Biochemist: The target, a DUF4258 domain-containing protein from Moorella, mixes greasy side chains with charged ones. How does a small binder cover the first kind without stranding the second away from water?

The target sequence: MILKSFSALRPLIFKVIPHAIERFRERVDPGMSDEQIADFLFEAWKEARPLGRYVKGGGRYAGRGVVFGVERRGGVTTVVTVHGREDEFIWNRQTFRRAAARGVLRWR

The starting minibinder: MSRRRRRSRVFVIIETEVARRGGRPLRVRFAIYEEDDKLVVRQLTGARVERVFKSSRSSLEELKRIAARALERVLEEDERRRR

Structure prediction before any mutation:
């Protein structure tokens, strides 16, 4: 088979920006290289599920135990940030919303 | 004065599957990232991919062309190995 146009293959184009890599190290695993983080987030995205409401063009997703922010634009999927480990994020978000209604915040 | 922090790079992952003659579809994944004023292309699955030097200005269309060229080389190498 001769490949003359990449567009005919419908490739998955996935981008990870420096901010997301830095947040991943800070909040998930400080020992991973940039390449390892990008590869991890790509695999996480393939099985990701939405976690709730988000602004236009973006959202929060969970995959492989990590919560991260994604923007989809022009056929490119971009991880723009990493919020942290899923178990800590979801628990803290639900607890935070209940506590915010009563003025009590718990954050790790 | 603290040491300079290592700069994290923008990483683009491109993954595709291609049909090949007489075999299972070949899944190929590339990482494309900037290093100084050039683009580095690495194959993350299977054999190594050559570095491609490009302008630091990258559009979506240019990334597609780079990926297509890299994929052609992967398919050529695959055919040679199967003979």
């Amino acid at each position: 088979m001769i490949l003359k146009s990449f567009s005919a293959l419908r490739p998955l184009i996935f981008k990870v920006i420096p901010h997301a890599i830095e947040r991943f190290r800070e909040r998930v695993d400080p020992g991973m290289s940039d390449e390892q983080i990008a590869d991890f987030l790509f695999e996480a995205w393939k099985e990701a599920r939405p976690l709730g409401r988000y602004v236009k063009g973006g959202g929060r997703y969970a995959g492989r135990g990590v919560v991260f922010g994604v923007e989809r634009r022009g056929g490119v999927t971009t991880v723009v940030t990493v919020h942290g480990r899923e178990d800590e994020f979801i628990w803290n978000r639900q607890t935070f919303r209940r506590a915010a209604a009563r003025g009590v915040l718990r954050w790790r | 004065m603290s040491r300079r922090r290592r700069r994290s790079r923008v990483f683009v992952i491109i993954e595709t599957e291609v049909a090949r003659r007489g075999g299972r579809p070949l899944r190929v994944r590339f990482a494309i990232y900037e290093e100084d004023d050039k683009l580095v292309v690495r194959q993350l699955t299977g054999a190594r991919v050559e570095r491609v030097f490009k302008s630091s200005r990258s559009s979506l269309e240019e990334l597609k062309r780079i990926a297509a060229r890299a994929l052609e080389r992967v398919l050529e190498e695959d055919e040679r190995r199967r003979r």

Structural biologist: Every structure and every shift in binding here comes from computation, not measurement. The starting design has no reliable predicted pose, and each mutant is built on and compared with the current lead.

Biochemist: Take Ile14Val/Ala31Leu, in the binder's first and second strands, where no earlier contacts can be assigned. Does it compromise recognition of the target?

Structural biologist: No, predicted recognition improves greatly, and this becomes the current lead. Val14 packs against target Phe6, and Leu31 against target Glu35. Better-fitting nonpolar surfaces may settle the pose, though neither substitution can be credited alone.

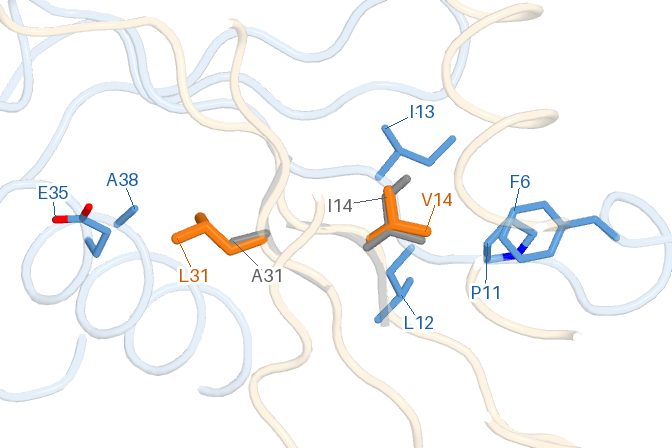
Ile14Val/Ala31Leu near target Phe6 and Glu35, with old side chains gray, new ones orange and target residues blue. These views use one predicted model apiece and draw its polar contacts as dashes; the description keeps to bonds found in a majority of the models.

Biochemist: Binder Ala68, in the helix, rests on target Phe6. Which way does binding move with Ala68Glu?

Structural biologist: Sharply downward, in the prediction. Glutamate reaches target Leu3 and Phe6, but binder Leu71 loses Phe6, and binder Thr16 loses its hydrogen bond to the target's Leu9 backbone. A larger, charged group probably suits this greasy patch poorly.

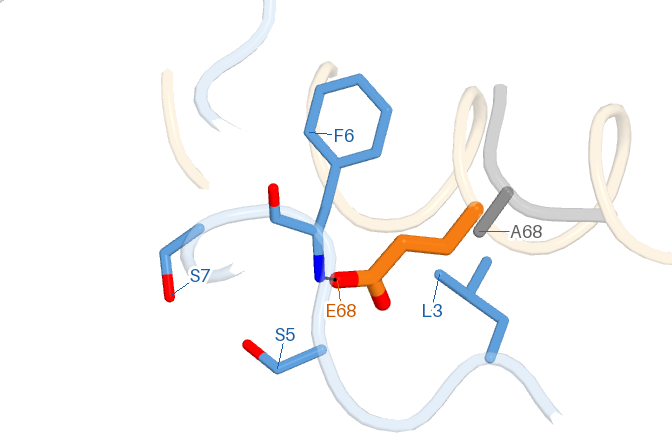
Ala68Glu with target Leu3 and Phe6.

Biochemist: Binder Arg42, in the third strand, forms a salt bridge with target Glu35, while helical Glu76 has no steady contact. Would Arg42Ala/Glu76Gly bind more strongly or weakly?

Structural biologist: Much more weakly, by prediction, and the pose becomes uncertain. Alanine cannot form the bridge and glycine tends to loosen helices, so either could be responsible.

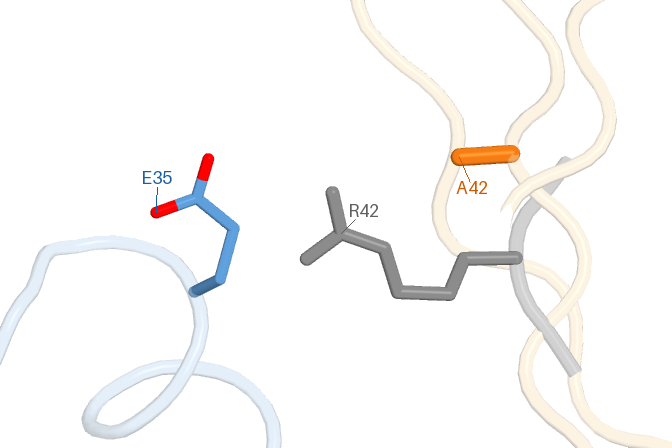
Arg42Ala with target Glu35.

Biochemist: Binder Ile13, in the first strand, pairs its backbone with target Phe14 and packs against Phe14, Ala38 and Phe42. What is expected of Ile13Val?

Structural biologist: Probably greatly diminished binding. Valine keeps the same partners, so the contacts alone don't explain it. Perhaps having one carbon fewer leaves the hydrophobic hollow underfilled.

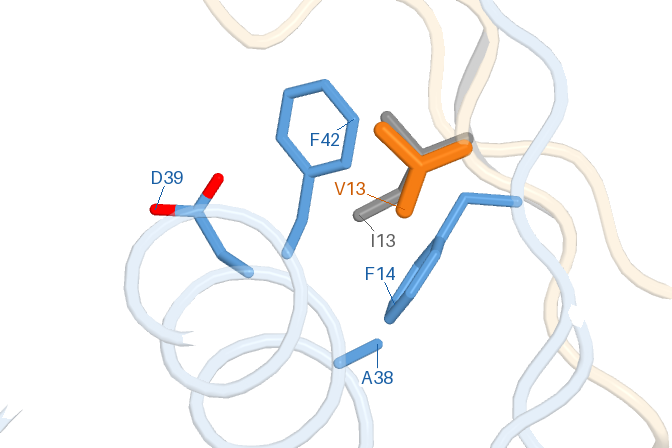
Ile13Val with target Phe14, Ala38 and Phe42.

Biochemist: Binder Leu44, in a loop, grazes target Asp39, and helical Leu60 lies against target Ile13 and Val76. How well does Leu44Arg/Leu60Ile bind?

Structural biologist: Less well than before, according to the model. Arg44 gains a salt bridge with target Asp39, but Ile60 has no steady contact. The lost packing may outweigh an exposed ion pair, although the two effects aren't separated.

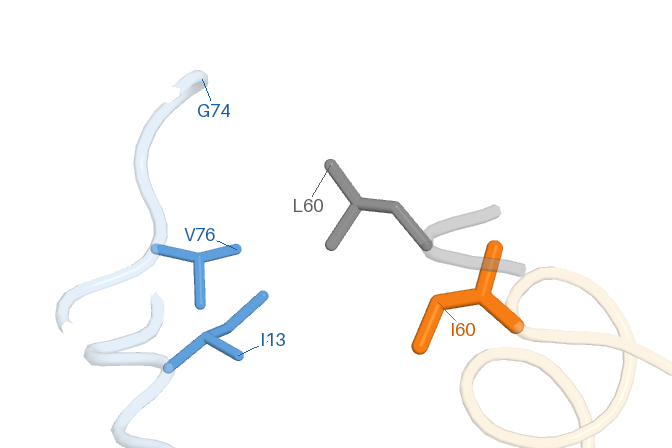
Leu60Ile with target Ile13 and Val76.

Biochemist: Binder Ala67 is another helix residue touching target Phe6. Does Ala67Gln compromise recognition?

Structural biologist: Yes, severely, in the prediction. Glutamine still touches the ring, but binder Val14 loses Phe6, Leu60 loses target Ile13, and the Thr16 hydrogen bond goes. The longer side chain seems to wedge the surfaces apart.

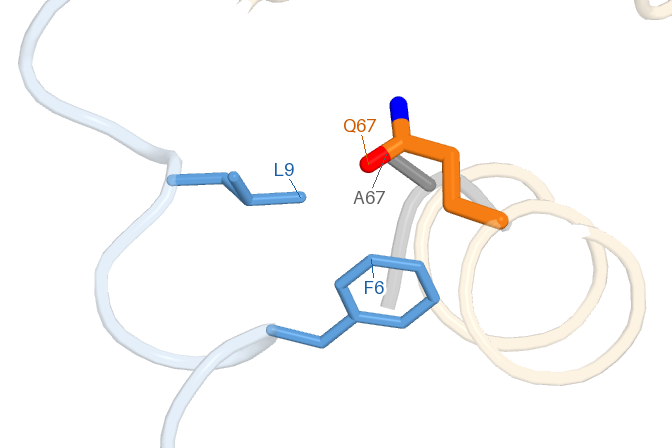
Ala67Gln with target Phe6 and Leu9.

Biochemist: Further along the helix, binder Leu71 covers target Leu3 and Phe6. In which direction does Leu71Ala take binding?

Structural biologist: Predicted binding falls steeply. Alanine makes no steady contact, and binder Val14 and Ala67 also lose target Phe6. A methyl is presumably too short to hold this cluster together.

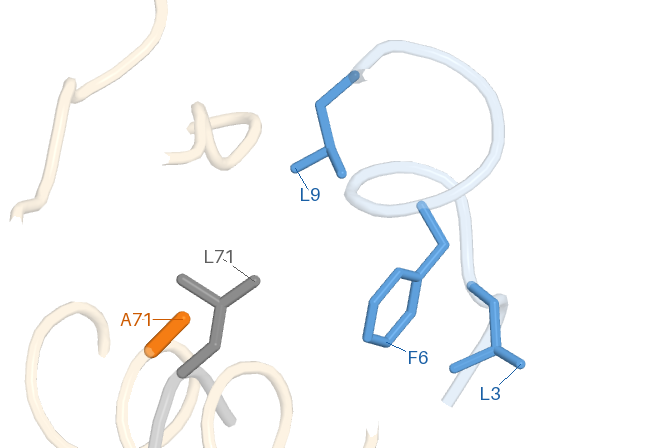
Leu71Ala with target Leu3, Phe6 and Leu9.

Biochemist: Binder Leu63, also helical, has no steady contact with the target. Is Leu63Ile a stronger or weaker binder?

Structural biologist: Stronger, as modelled, and it becomes the current lead. Isoleucine makes no steady contact either, so the interface offers no explanation. The effect might come through the binder's own packing.

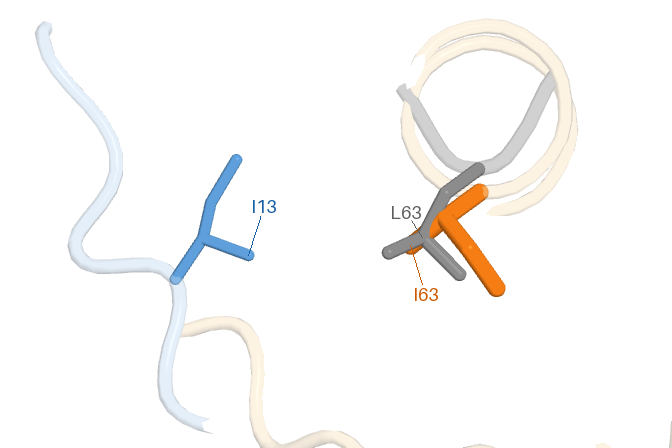
Leu63Ile with target Ile13.

Biochemist: Binder Glu72, in the helix, leans on target Leu3. What outcome is expected from Glu72Arg?

Structural biologist: Probably unchanged binding, so the current lead stays. Arginine touches the same leucine, suggesting that the carbon stretch of either side chain serves and the charge matters little.

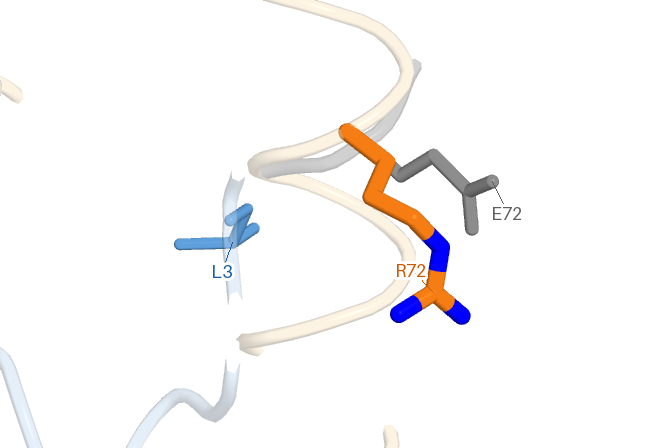
Glu72Arg with target Leu3.

Biochemist: Now Ile13Met/Leu60Arg. Binder Ile13 sits against target Phe14, Ala38 and Phe42, and Leu60 against target Ile13 and Val76. How well does this mutant bind?

Structural biologist: Probably far less well. Methionine keeps the old contacts and adds target Asp39, while arginine keeps only Val76, and binder Thr16 loses its hydrogen bond. A poorer fit at 13 or a charge on the nonpolar patch at 60 could each account for it.

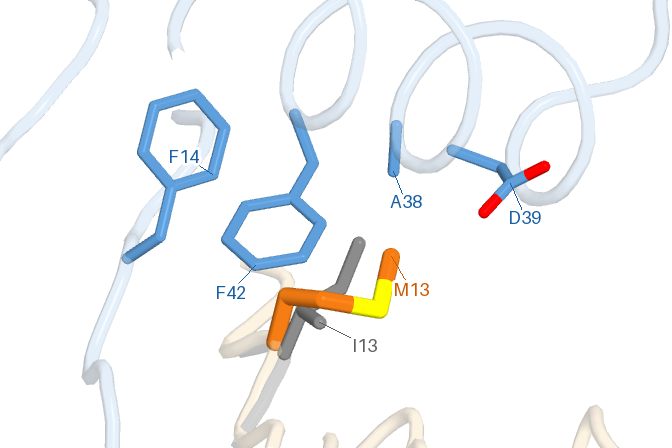
Ile13Met with target Phe14, Ala38, Asp39 and Phe42.

Biochemist: Binder Val12, in the first strand, packs against target Lys15. Does Val12Ile compromise recognition?

Structural biologist: No, predicted recognition is essentially unaffected, and valine stays. Isoleucine meets the same lysine, and binder Leu75 picks up target Leu3 without evident benefit. Both are branched residues that suit strands, which may explain the tolerance.

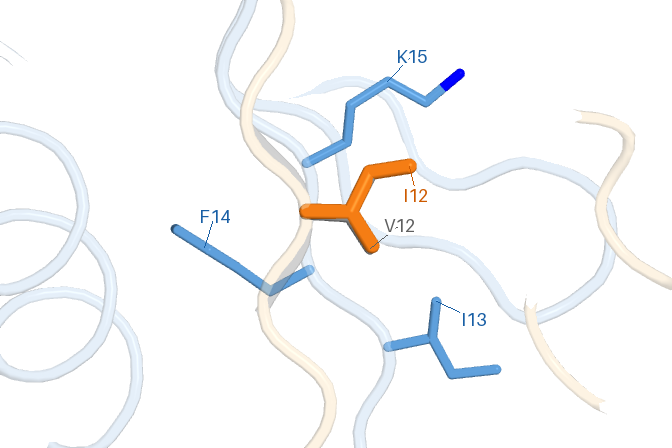
Val12Ile with target Lys15.

Biochemist: Back to binder Leu71, over target Leu3 and Phe6. Which way does binding go with Leu71Trp?

Structural biologist: Far downward, as computed. Tryptophan touches target Phe6 and Leu9 but gives up Leu3, which binder Val18 now contacts, and the Thr16 hydrogen bond disappears. The bulky ring probably forces a less favorable arrangement.

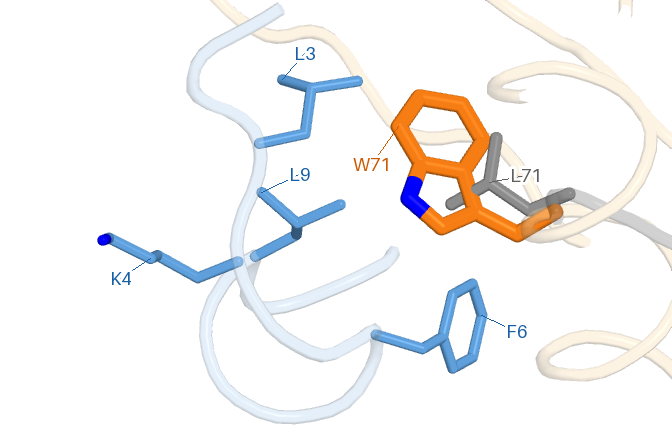
Leu71Trp with target Leu3, Phe6 and Leu9.

Biochemist: Binder Leu44 only brushes target Asp39. Would you call Leu44Phe stronger or weaker?

Structural biologist: Weaker, going by the prediction. Phenylalanine does pack against Asp39, but an aromatic ring may shield that carboxylate from water without offering a polar partner.

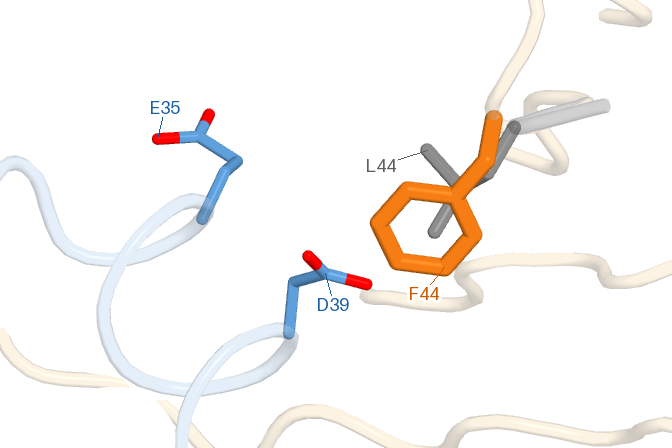
Leu44Phe with target Glu35 and Asp39.

Biochemist: What is expected if Leu71Met replaces the binder leucine lying on target Leu3 and Phe6?

Structural biologist: Probably much diminished binding. Methionine is similar in size but holds no steady contact. Together with alanine and tryptophan, this suggests that leucine's branched shape matters beyond its greasiness.

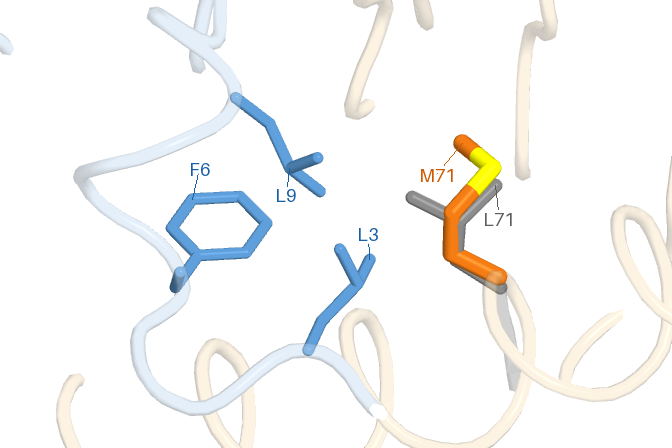
Leu71Met with target Leu3 and Phe6.

Biochemist: Binder Glu15, in the first strand, pairs its backbone with target Leu12, packs against Phe42 and forms a salt bridge with Lys46. How well does Glu15Lys bind?

Structural biologist: Far less well, the model predicts. Lysine keeps the backbone bond and packs against target Leu12 and Phe42, but puts a positive charge beside Lys46. Binder Arg27 is no longer near that lysine, yet trading attraction for repulsion likely dominates.

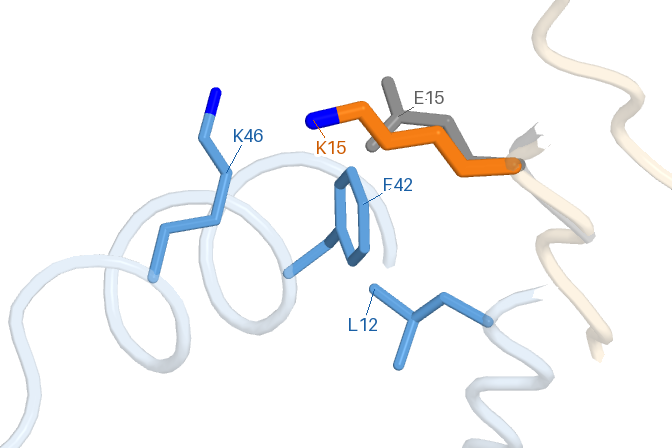
Glu15Lys with target Leu12, Phe42 and Lys46.

Biochemist: Binder Phe11, in the same strand, pairs its backbone with target Val16 and touches Ile21, Asp34 and Ala38. Does Phe11Tyr compromise recognition?

Structural biologist: No, predicted recognition improves, making this the current lead. Tyrosine keeps all but the Ala38 contact and adds a hydrogen bond to target Asp34, while binder Leu44 settles against Asp39. The hydroxyl plausibly gives the aspartate a partner that phenylalanine could not.

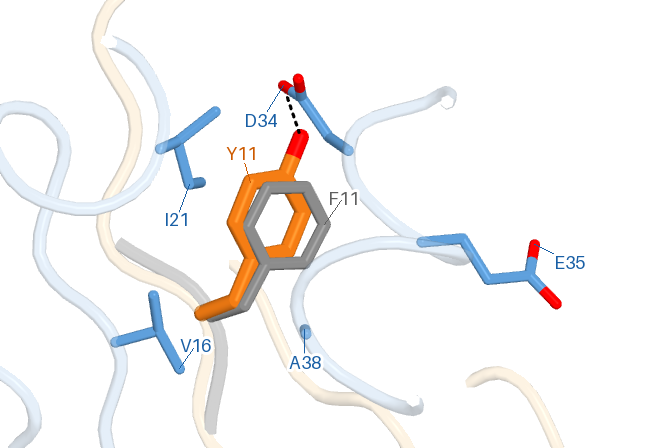
Phe11Tyr with target Val16, Ile21 and Asp34.

Biochemist: Binder Val10, in the adjoining loop, rests on target Lys15 and Pro18. In which direction does Val10Thr shift binding?

Structural biologist: Neither way appreciably, in the prediction, so valine stays. Threonine only skims target Lys15 through Pro18, and binder Leu44 loses its packing on Asp39. These contacts appear to contribute little.

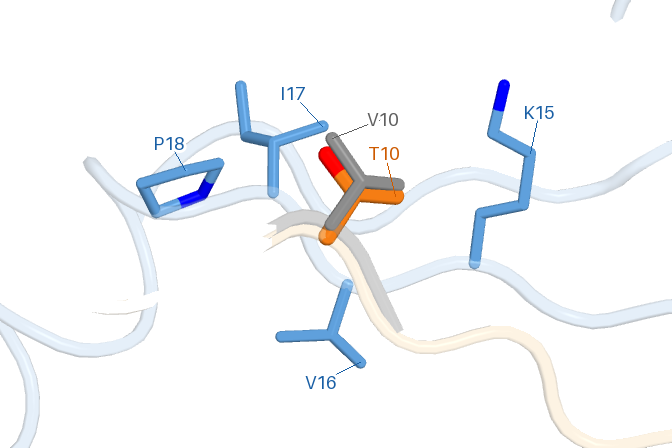
Val10Thr with target Lys15, Val16, Ile17 and Pro18.

Biochemist: Which design comes out best overall?

Structural biologist: The one carrying Phe11Tyr/Ile14Val/Ala31Leu/Leu63Ile. It has a confident modelled interface and is predicted to bind far better than the start.

Its sequence: MSRRRRRSRVYVIVETEVARRGGRPLRVRFLIYEEDDKLVVRQLTGARVERVFKSSRSSLEEIKRIAARALERVLEEDERRRR

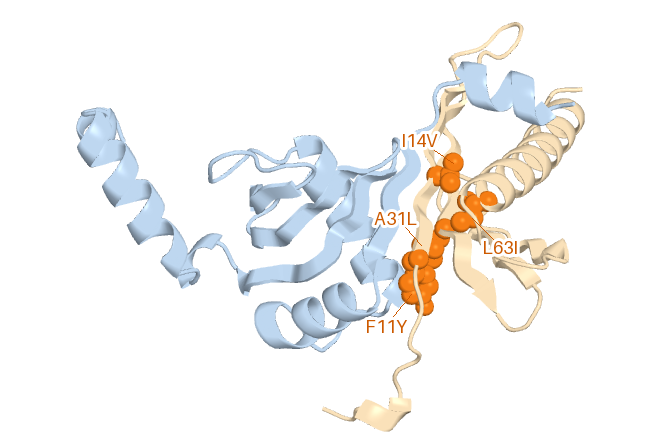
The whole final complex, with the target pale blue, the binder pale orange and side chains that differ from the start as orange spheres.

Biochemist: So what does this target want from a binder?

Structural biologist: The predictions favor a strand whose positions 11, 13 and 15 pair with the backbone of target Val16, Phe14 and Leu12. Each suits a different side chain: tyrosine at 11 to hydrogen-bond with target Asp34, isoleucine at 13 to fit among Phe14, Ala38 and Phe42, and an acid at 15 to meet Lys46.

They also favor a close nonpolar fit around target Phe6, made by binder Val14, small alanines at 67 and 68, and leucine at 71. Binder Leu60 covers target Ile13 and Val76, Leu31 lies on Glu35, and Arg29 and Arg42 pair with the acidic helix carrying Glu35, Asp39 and Glu43, though none of those four is varied alone. Isoleucine is preferred at 63 for unclear reasons, while 10, 12 and 72 tolerate the substitutions tried.

The modelled liabilities are long polar side chains at 67 or 68, a shorter one at 13, a positive charge at 15, phenylalanine at 44, and smaller, bulkier or more flexible replacements for Leu71. An added contact is no guarantee of better predicted binding, especially when it disturbs its neighbors.